Student: The target is an HTH-type transcriptional regulator from Chloroflexota, possibly just one domain of it.

Target sequence: MQKDLEAVSTSTIEGLGRLAQFFGFNKVMGQLYGVLLLSPRPLSLDELAERLDISKGSVSMNMQALERWGTVKEVWVRGDRRKYYEAETDLWKIIATVLEGRERREVEQALRVIGESIAKLEQAKSEMTEEERALADLYLERIGSLHAFFRFAQQALEAVLSRDPHSLRELTRLEIKPPPGP

Starting minibinder: SEKEELLEKFSKAFSFFYEESAEYMEELRKRLEKAEDDEEKEEILEEMNRSAGHFKTMALVFMLALDLYFEEQ

This is the structural model for those sequences.
């Protein structure tokens, strides 16, 4: 019976490590989250290092990342200088924090770069020859399609984060043109 | 129909997203081939993993957005 609990714990921790890695995070981050998720009490960095048989430096670095993603919470104990941690158990909060902190940032970065490219082209058009202006207009058309795609991605993210079916209806208004054929 | 139109736009958006992600991954692969020290190689491999994870997550986001739309039915 105790061996069955340990076997399930080990399998769950390993599975969460693989899941984290699948989505582009560090495998150790997923394992640390699993240890904390299955723990009936907050754990210190030393206890985490012992349970996973990894260095305290590795634990400290990965716990900082987990804290940034809102997957763990620091818990302090009056009269104890050691840092203790517990798992965040609201899975939607974890998912939303990841989407807002990584996916949304990636999409916003793309939109910013695209916006800068559009602004440069429009600013330079008055000094272009007719031939150069025609090429700039082609670039603006192609870059505009890219902008529309990342706006679509932004709207899809918002729909998932808000859980609002009405936000999804805005997606039907987005035009995305495929590349022209040969 | 509104449903058919949404699915078509989703398919086009996903195809475009796949192509952009594949181009970025090929760029990272080329940088990995040119990298000479182990720290630079490890940084590129980590970025490849992060980029693949982002692609997988956005694919899931697109599918979940569709599910939310059709839950109204």
């Amino acid at each position: 019976m105790q061996k069955d609990l340990e076997a399930v714990s080990t399998s769950t921790i390993e599975g969460l490590g693989r899941l984290a890695q699948f989505f582009g995070f560090n495998k150790v981050m997923g394992q640390l989250y699993g240890v904390l998720l299955l723990s009936p009490r907050p754990l210190s960095l030393d206890e985490l290092a012992e349970r996973l048989d990894i260095s305290k430096g590795s634990v400290s670095m990965n716990m900082q990342a987990l804290e940034r993603w809102g997957t763990v919470k620091e818990v302090w104990v009056r009269g104890d200088r050691r840092k203790y941690y517990e798992a965040e158990t609201d899975l939607w909060k974890i998912i939303a924090t990841v989407l807002e902190g990584r996916e949304r940032r990636e999409v916003e970065q793309a939109l910013r770069v695209i916006g800068e490219s559009i602004a440069k082209l429009e600013q330079a058009k008055s000094e272009m020859t007719e031939e150069e202006r025609a090429l700039a207009d082609l670039y603006l058309e192609r870059i505009g399609s890219l902008h529309a795609f990342f706006r679509f991605a932004q709207q899809a993210l918002e729909a998932v984060l808000s859980r609002d079916p009405h936000s999804l209806r805005e997606l039907t208004r987005l035009e995305i043109k495929p590349p022209p054929g040969p | 129909s509104e449903k058919e139109e949404l699915l078509e736009k989703f398919s086009k958006a996903f195809s475009f997203f796949y192509e952009e992600s594949a181009e970025y991954m090929e760029e990272l692969r080329k940088r990995l081939e040119k990298a000479e020290d182990d720290e630079e190689k490890e940084e590129i491999l980590e970025e490849m993993n992060r980029s693949a994870g982002h692609f997988k997550t956005m694919a899931l986001v697109f599918m979940l957005a569709l599910d939310l739309y059709f839950e109204e039915q």

The structures here, and the effect of every mutation, come from computer prediction rather than measurement.

What happens with F16→N in the binder's first helix, together with H54→Y in its second?

Tutor: The mutant ranks lower than the starting design. Binder F16 lay against target L146 and F149, while H54 hydrogen-bonded to target E103 and touched E106. The mutant has no reliable placement, so its contacts are unknown. Asparagine seems a poor partner for a hydrophobic patch, and tyrosine may not fit where histidine did, but either mutation could be responsible.

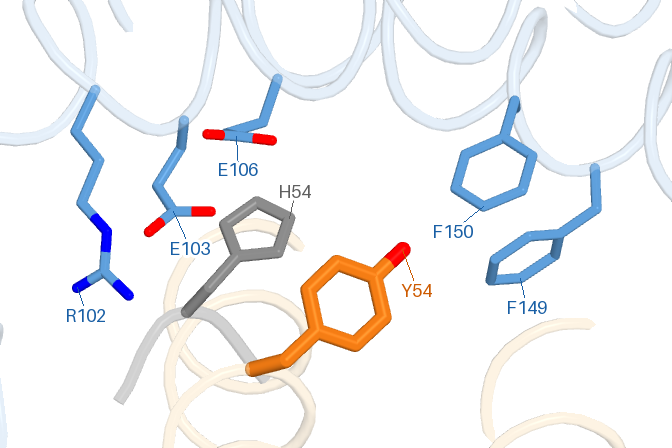
H54→Y near target R102, E103, E106, F149 and F150, with the old side chain gray, the new one orange and the target's residues blue. In every panel, a dashed line is a polar contact in that particular model; the text goes by what most predictions agree on, which may be fewer bonds.

Student: What about T57→Q, in the second helix?

Tutor: It is expected to hurt. Binder T57 hydrogen-bonds to target R102 and rests against E103, and with glutamine the model finds no convincing pose. Glutamine can form hydrogen bonds too, so its extra length may be the trouble at a site that suits a short side chain.

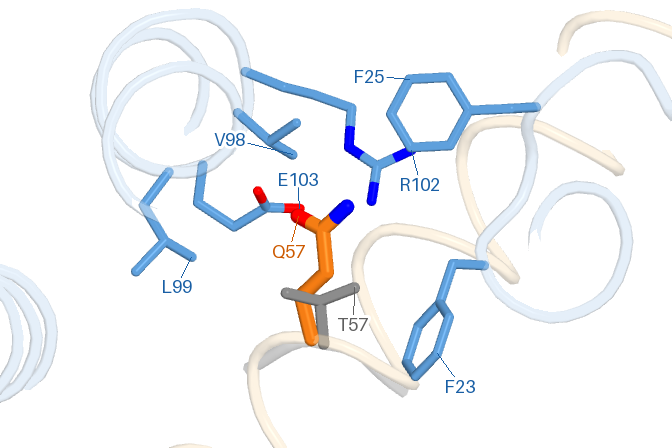
T57→Q laid onto the earlier design's pose, near target F23, F25, L99, R102 and E103.

Student: And F17→E, in the first helix?

Tutor: Predicted affinity stays about level. Glutamate touches target F149 just as phenylalanine did. Elsewhere, binder L60 picks up target F23, and binder K9 stops packing against target T172. Since a charged side chain can stand in, the ring at 17 apparently contributes little. The starting design remains the running best.

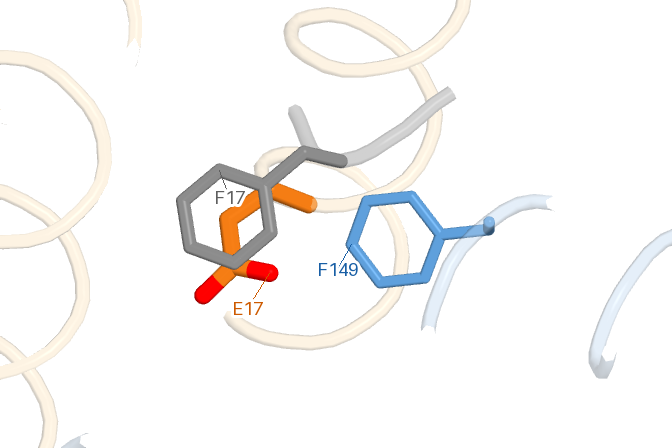
F17→E beside target F149.

Student: How does H54→N do by itself?

Tutor: It scores below the running best. Histidine provided a hydrogen bond to target E103 and contact with E103 and E106, whereas the asparagine mutant cannot be placed with confidence. This time position 54 is isolated. Histidine's particular reach and shape may matter beside these glutamates, which would also fit the earlier result with tyrosine.

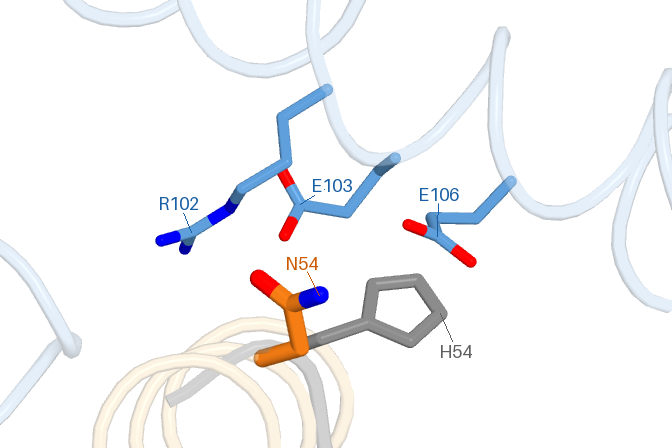
H54→N laid onto the earlier design's pose, near target R102, E103 and E106.

Student: What does F10→I do in the first helix?

Tutor: The ranking hardly moves. Binder F10 only grazes target F152 here, so there may be little to lose. The mutant's pose is uncertain, though, and I can't say what isoleucine touches. F10 stays.

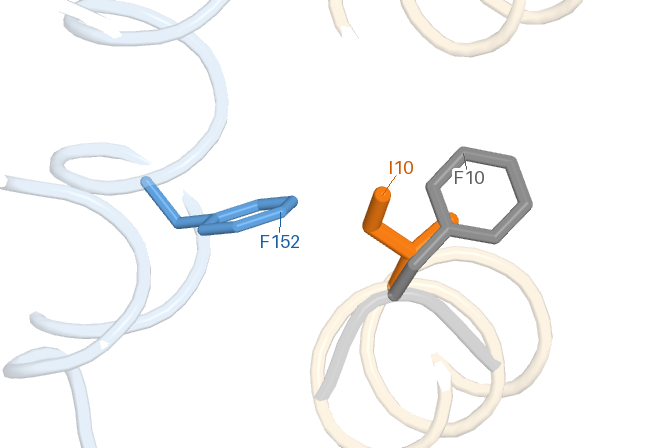
F10→I laid onto the earlier design's pose, beside target F152.

Student: What about K56→N, in the second helix?

Tutor: Predicted affinity rises, and this mutant becomes the running best. Like lysine, asparagine lies against target F22 and hydrogen-bonds to its backbone. Binder L60 gains contact with target F23, while binder R50 loses its salt bridge to target E106. A shorter, neutral side chain may sit more comfortably by these aromatic rings, although the unchanged contacts at 56 don't establish that.

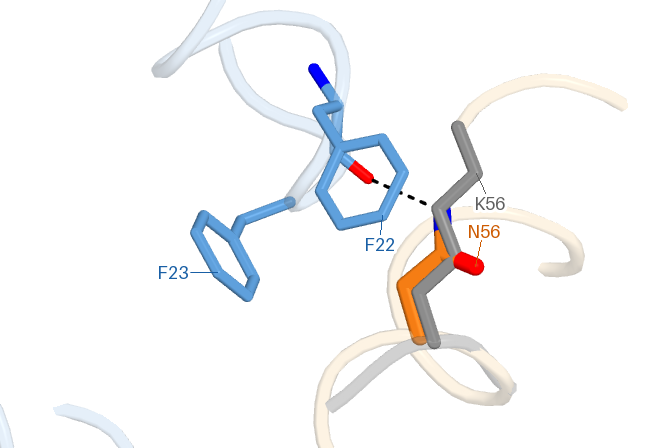
K56→N beside target F22 and F23.

Student: With N56 in place, how do F10→M and F62→H fare together?

Tutor: The pair ranks lower. In the running best, binder F10 contacts target F152 and L171, and binder F62, on the second helix, contacts target F152 and A156. No dependable pose emerges for the mutant. Putting a polar histidine against that hydrophobic surface is a plausible cost, but I can't separate it from the change at 10.

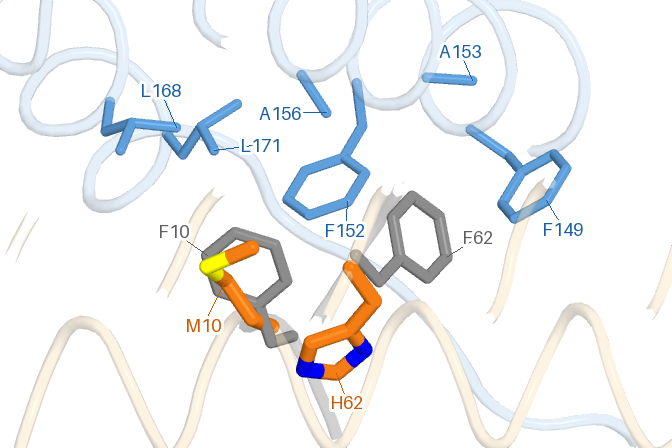
F62→H and F10→M near target F149, F152, A153, A156, L168 and L171.

Student: And L7→T, near the start of the first helix?

Tutor: It scores about even with the running best. Neither leucine nor threonine keeps steady contact with the target, which probably explains the indifference. Neighboring binder L6 loses its contact with target L171, at no evident cost.

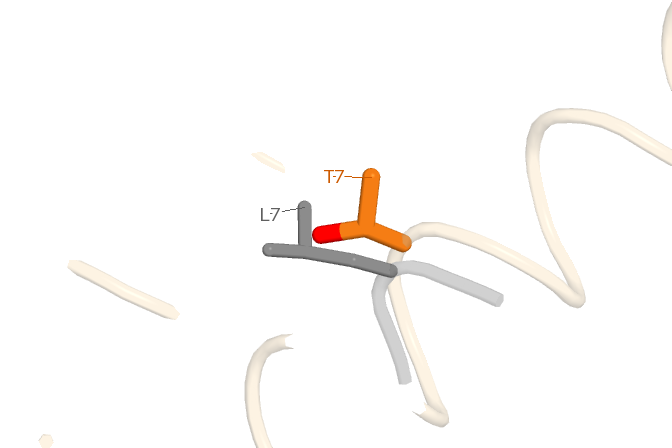
L7→T, with no target residue close enough to be drawn.

Student: What if position 56 changes again, with N56→H?

Tutor: Predicted affinity is essentially unchanged. Histidine keeps both the packing against target F22 and the hydrogen bond to its backbone, though binder F16 loses touch with target P179. The site seems to accept either of these polar, largely uncharged side chains. N56 is kept.

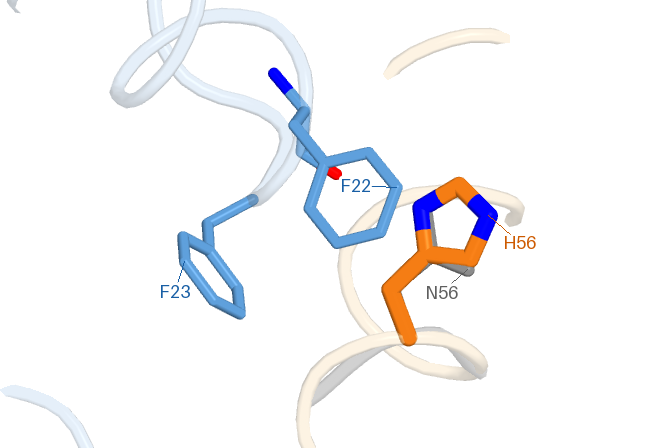
N56→H beside target F22 and F23.

Student: How about Y69→F, toward the end of the second helix?

Tutor: It is expected neither to help nor to hurt. Both rings rest on target L168. The mutation removes only the hydroxyl, so the ring appears sufficient for this contact.

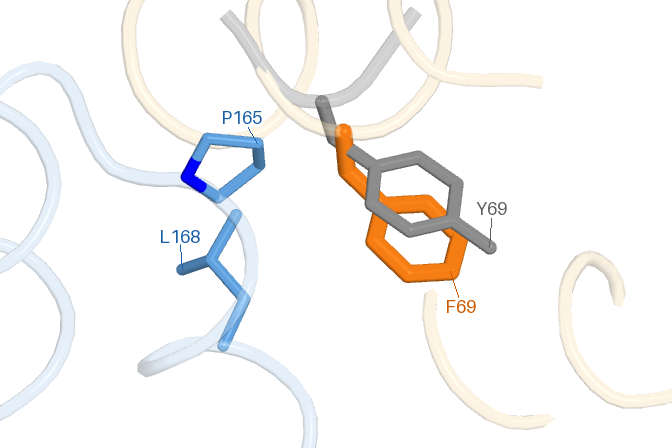
Y69→F near target P165 and L168.

Student: And N56→H combined with L60→I?

Tutor: That mutant also ranks alongside the running best. H56 preserves the interactions with target F22, and isoleucine meets target F23 as leucine did, so either hydrophobic shape seems to serve. Binder R50 regains its salt bridge to target E106, and binder L6 lets go of target L171. Neither mutation is carried forward.

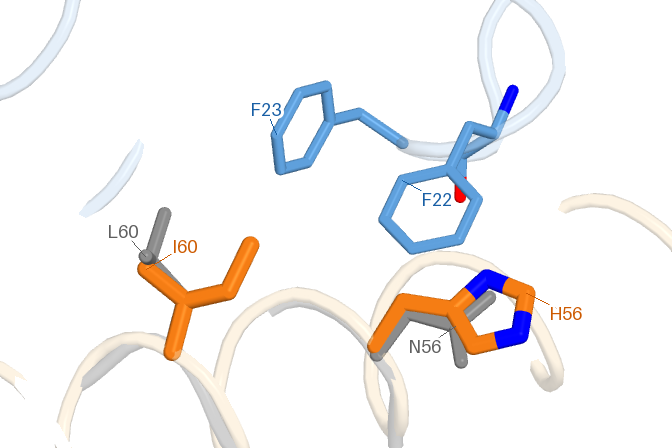
N56→H and L60→I beside target F22 and F23.

Student: What do E20→M and E23→Q do in the first helix?

Tutor: Together they are expected to help, and both enter the running best. Binder E20 merely brushed target L146, but methionine lies against L146, F149 and F150. Position 23 has no steady target contact before or after. Elsewhere, binder R50 pairs with target E106 and binder L68 reaches target L168, while binder M58 loses target L157.

Replacing a charge with a hydrophobic side chain beside that patch is the likelier explanation. Still, neither mutation appears alone, and removing the charge at 23 could contribute.

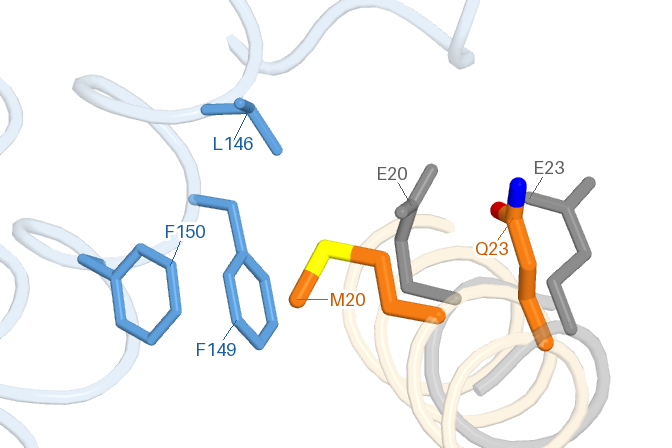
E20→M and E23→Q, with target L146, F149 and F150.

Student: On that background, what about F17→M?

Tutor: Predicted affinity increases by a large margin, making this the running best. Methionine contacts target F149, as phenylalanine did, so the visible differences lie elsewhere. Binder K12 now meets I176 in the target's C-terminal tail, and binder F16 meets P178 and P180. Meanwhile, binder K9 loses its hydrogen bond to the backbone of target T172, binder M20 loses target F150, and binder F62 loses target A153.

Perhaps a flexible hydrophobic side chain lets the helix settle against the tail. Glutamate is flexible too and brought no gain, but it is charged and sat in an earlier background. The contact at 17 does not itself explain so large an effect.

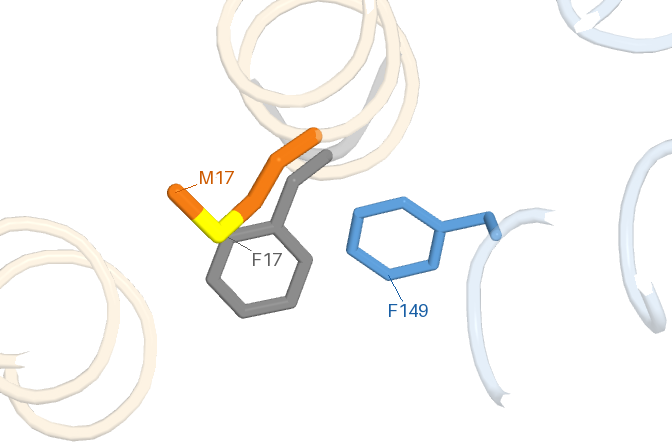
F17→M beside target F149.

Student: What happens with R50→V, in the second helix?

Tutor: There is no real change in rank. In the running best, arginine only skims target G24, and valine does the same. Binder N49 loses its packing and backbone hydrogen bond with G24, binder F16 loses target P180, and binder E2 gains target R169. R50 stays, though its on-and-off salt bridge looks dispensable.

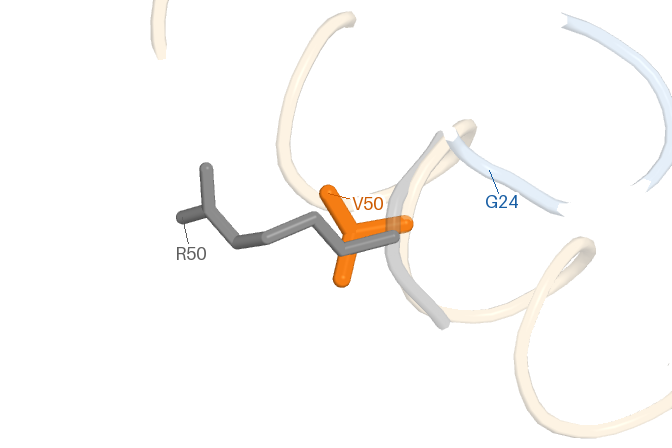
R50→V near target G24.

Student: And E5→A, early in the first helix?

Tutor: Predicted affinity holds steady. Glutamate had only a glancing contact with target T172, and alanine has no consistent contact at all. Binder F16 again loses target P180 without an apparent penalty. Position 5 seems peripheral, and the running best stands.

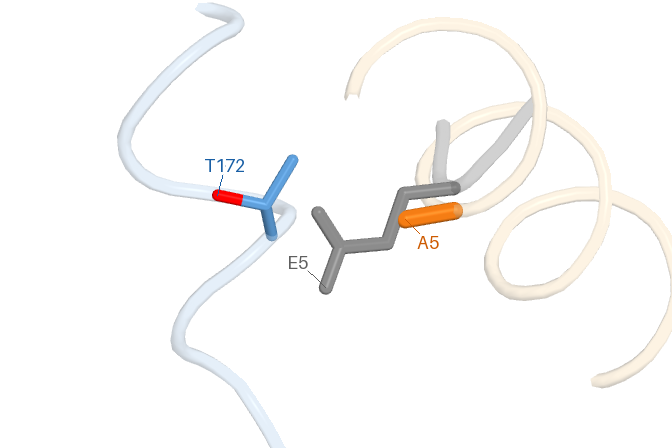
E5→A near target T172.

Student: What about A65→L, in the second helix?

Tutor: Predicted affinity falls. Alanine sat lightly by target A156, V160 and L168, and leucine presses against all of them as well as A159. Binder N56 also gains target F23, and binder V61 gains target V160, but binder L68 loses target R163 and P165. The larger side chain may wedge this end of the helix away from the target's loop. More contact does not necessarily mean a better fit, and A65 stays.

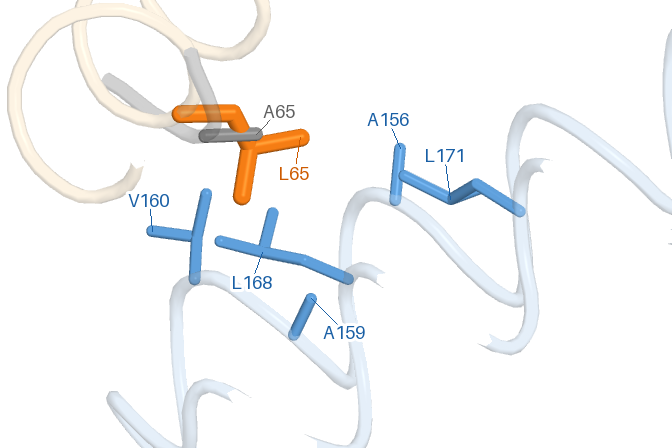
A65→L among target A156, A159, V160, L168 and L171.

Student: Which design comes out best overall?

Tutor: The one carrying F17→M, E20→M, E23→Q and K56→N. It ranks far higher than the start and has a confidently predicted interface.

Final sequence: SEKEELLEKFSKAFSFMYEMSAQYMEELRKRLEKAEDDEEKEEILEEMNRSAGHFNTMALVFMLALDLYFEEQ

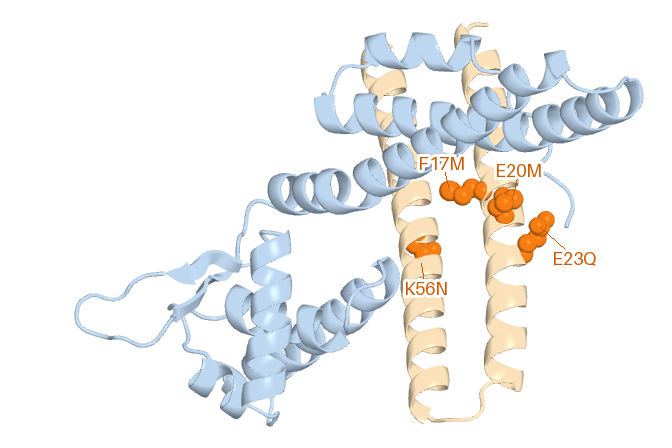
The whole final complex, with the target pale blue, the binder pale orange and the side chains that differ from the start as orange spheres.

Student: So what does this target want from a binder?

Tutor: The predictions favor a broad hydrophobic face with a few well-placed polar groups. On the binder's first helix, L6, F10 and A13 cover target F152, L171 and T172, while F16 bridges target L146 and F149 and the proline-rich tail. Methionine at 17, against target F149, gives the large predicted gain. Methionine at 20 is favored in company with Q23, although in the final model it rests on target P179 rather than its earlier partners.

On the second helix, binder M58, V61, F62 and L64 supply hydrophobic cover for target L99, F152, A153, A156, L157 and V160. Leucine or isoleucine at 60 suits target F23, and tyrosine or phenylalanine at 69 suits target L168. For polar contacts, the predictions favor histidine at 54 for target E103, threonine at 57 for target R102, and asparagine or histidine at 56 for the backbone of target F22. Binder positions 5, 7 and 50 tolerate the substitutions tried.

The predictions argue against asparagine at 54, lengthening 57 to glutamine and enlarging 65 to leucine. Polar replacements for binder F16 or F62 also look risky, though each appears only alongside another mutation.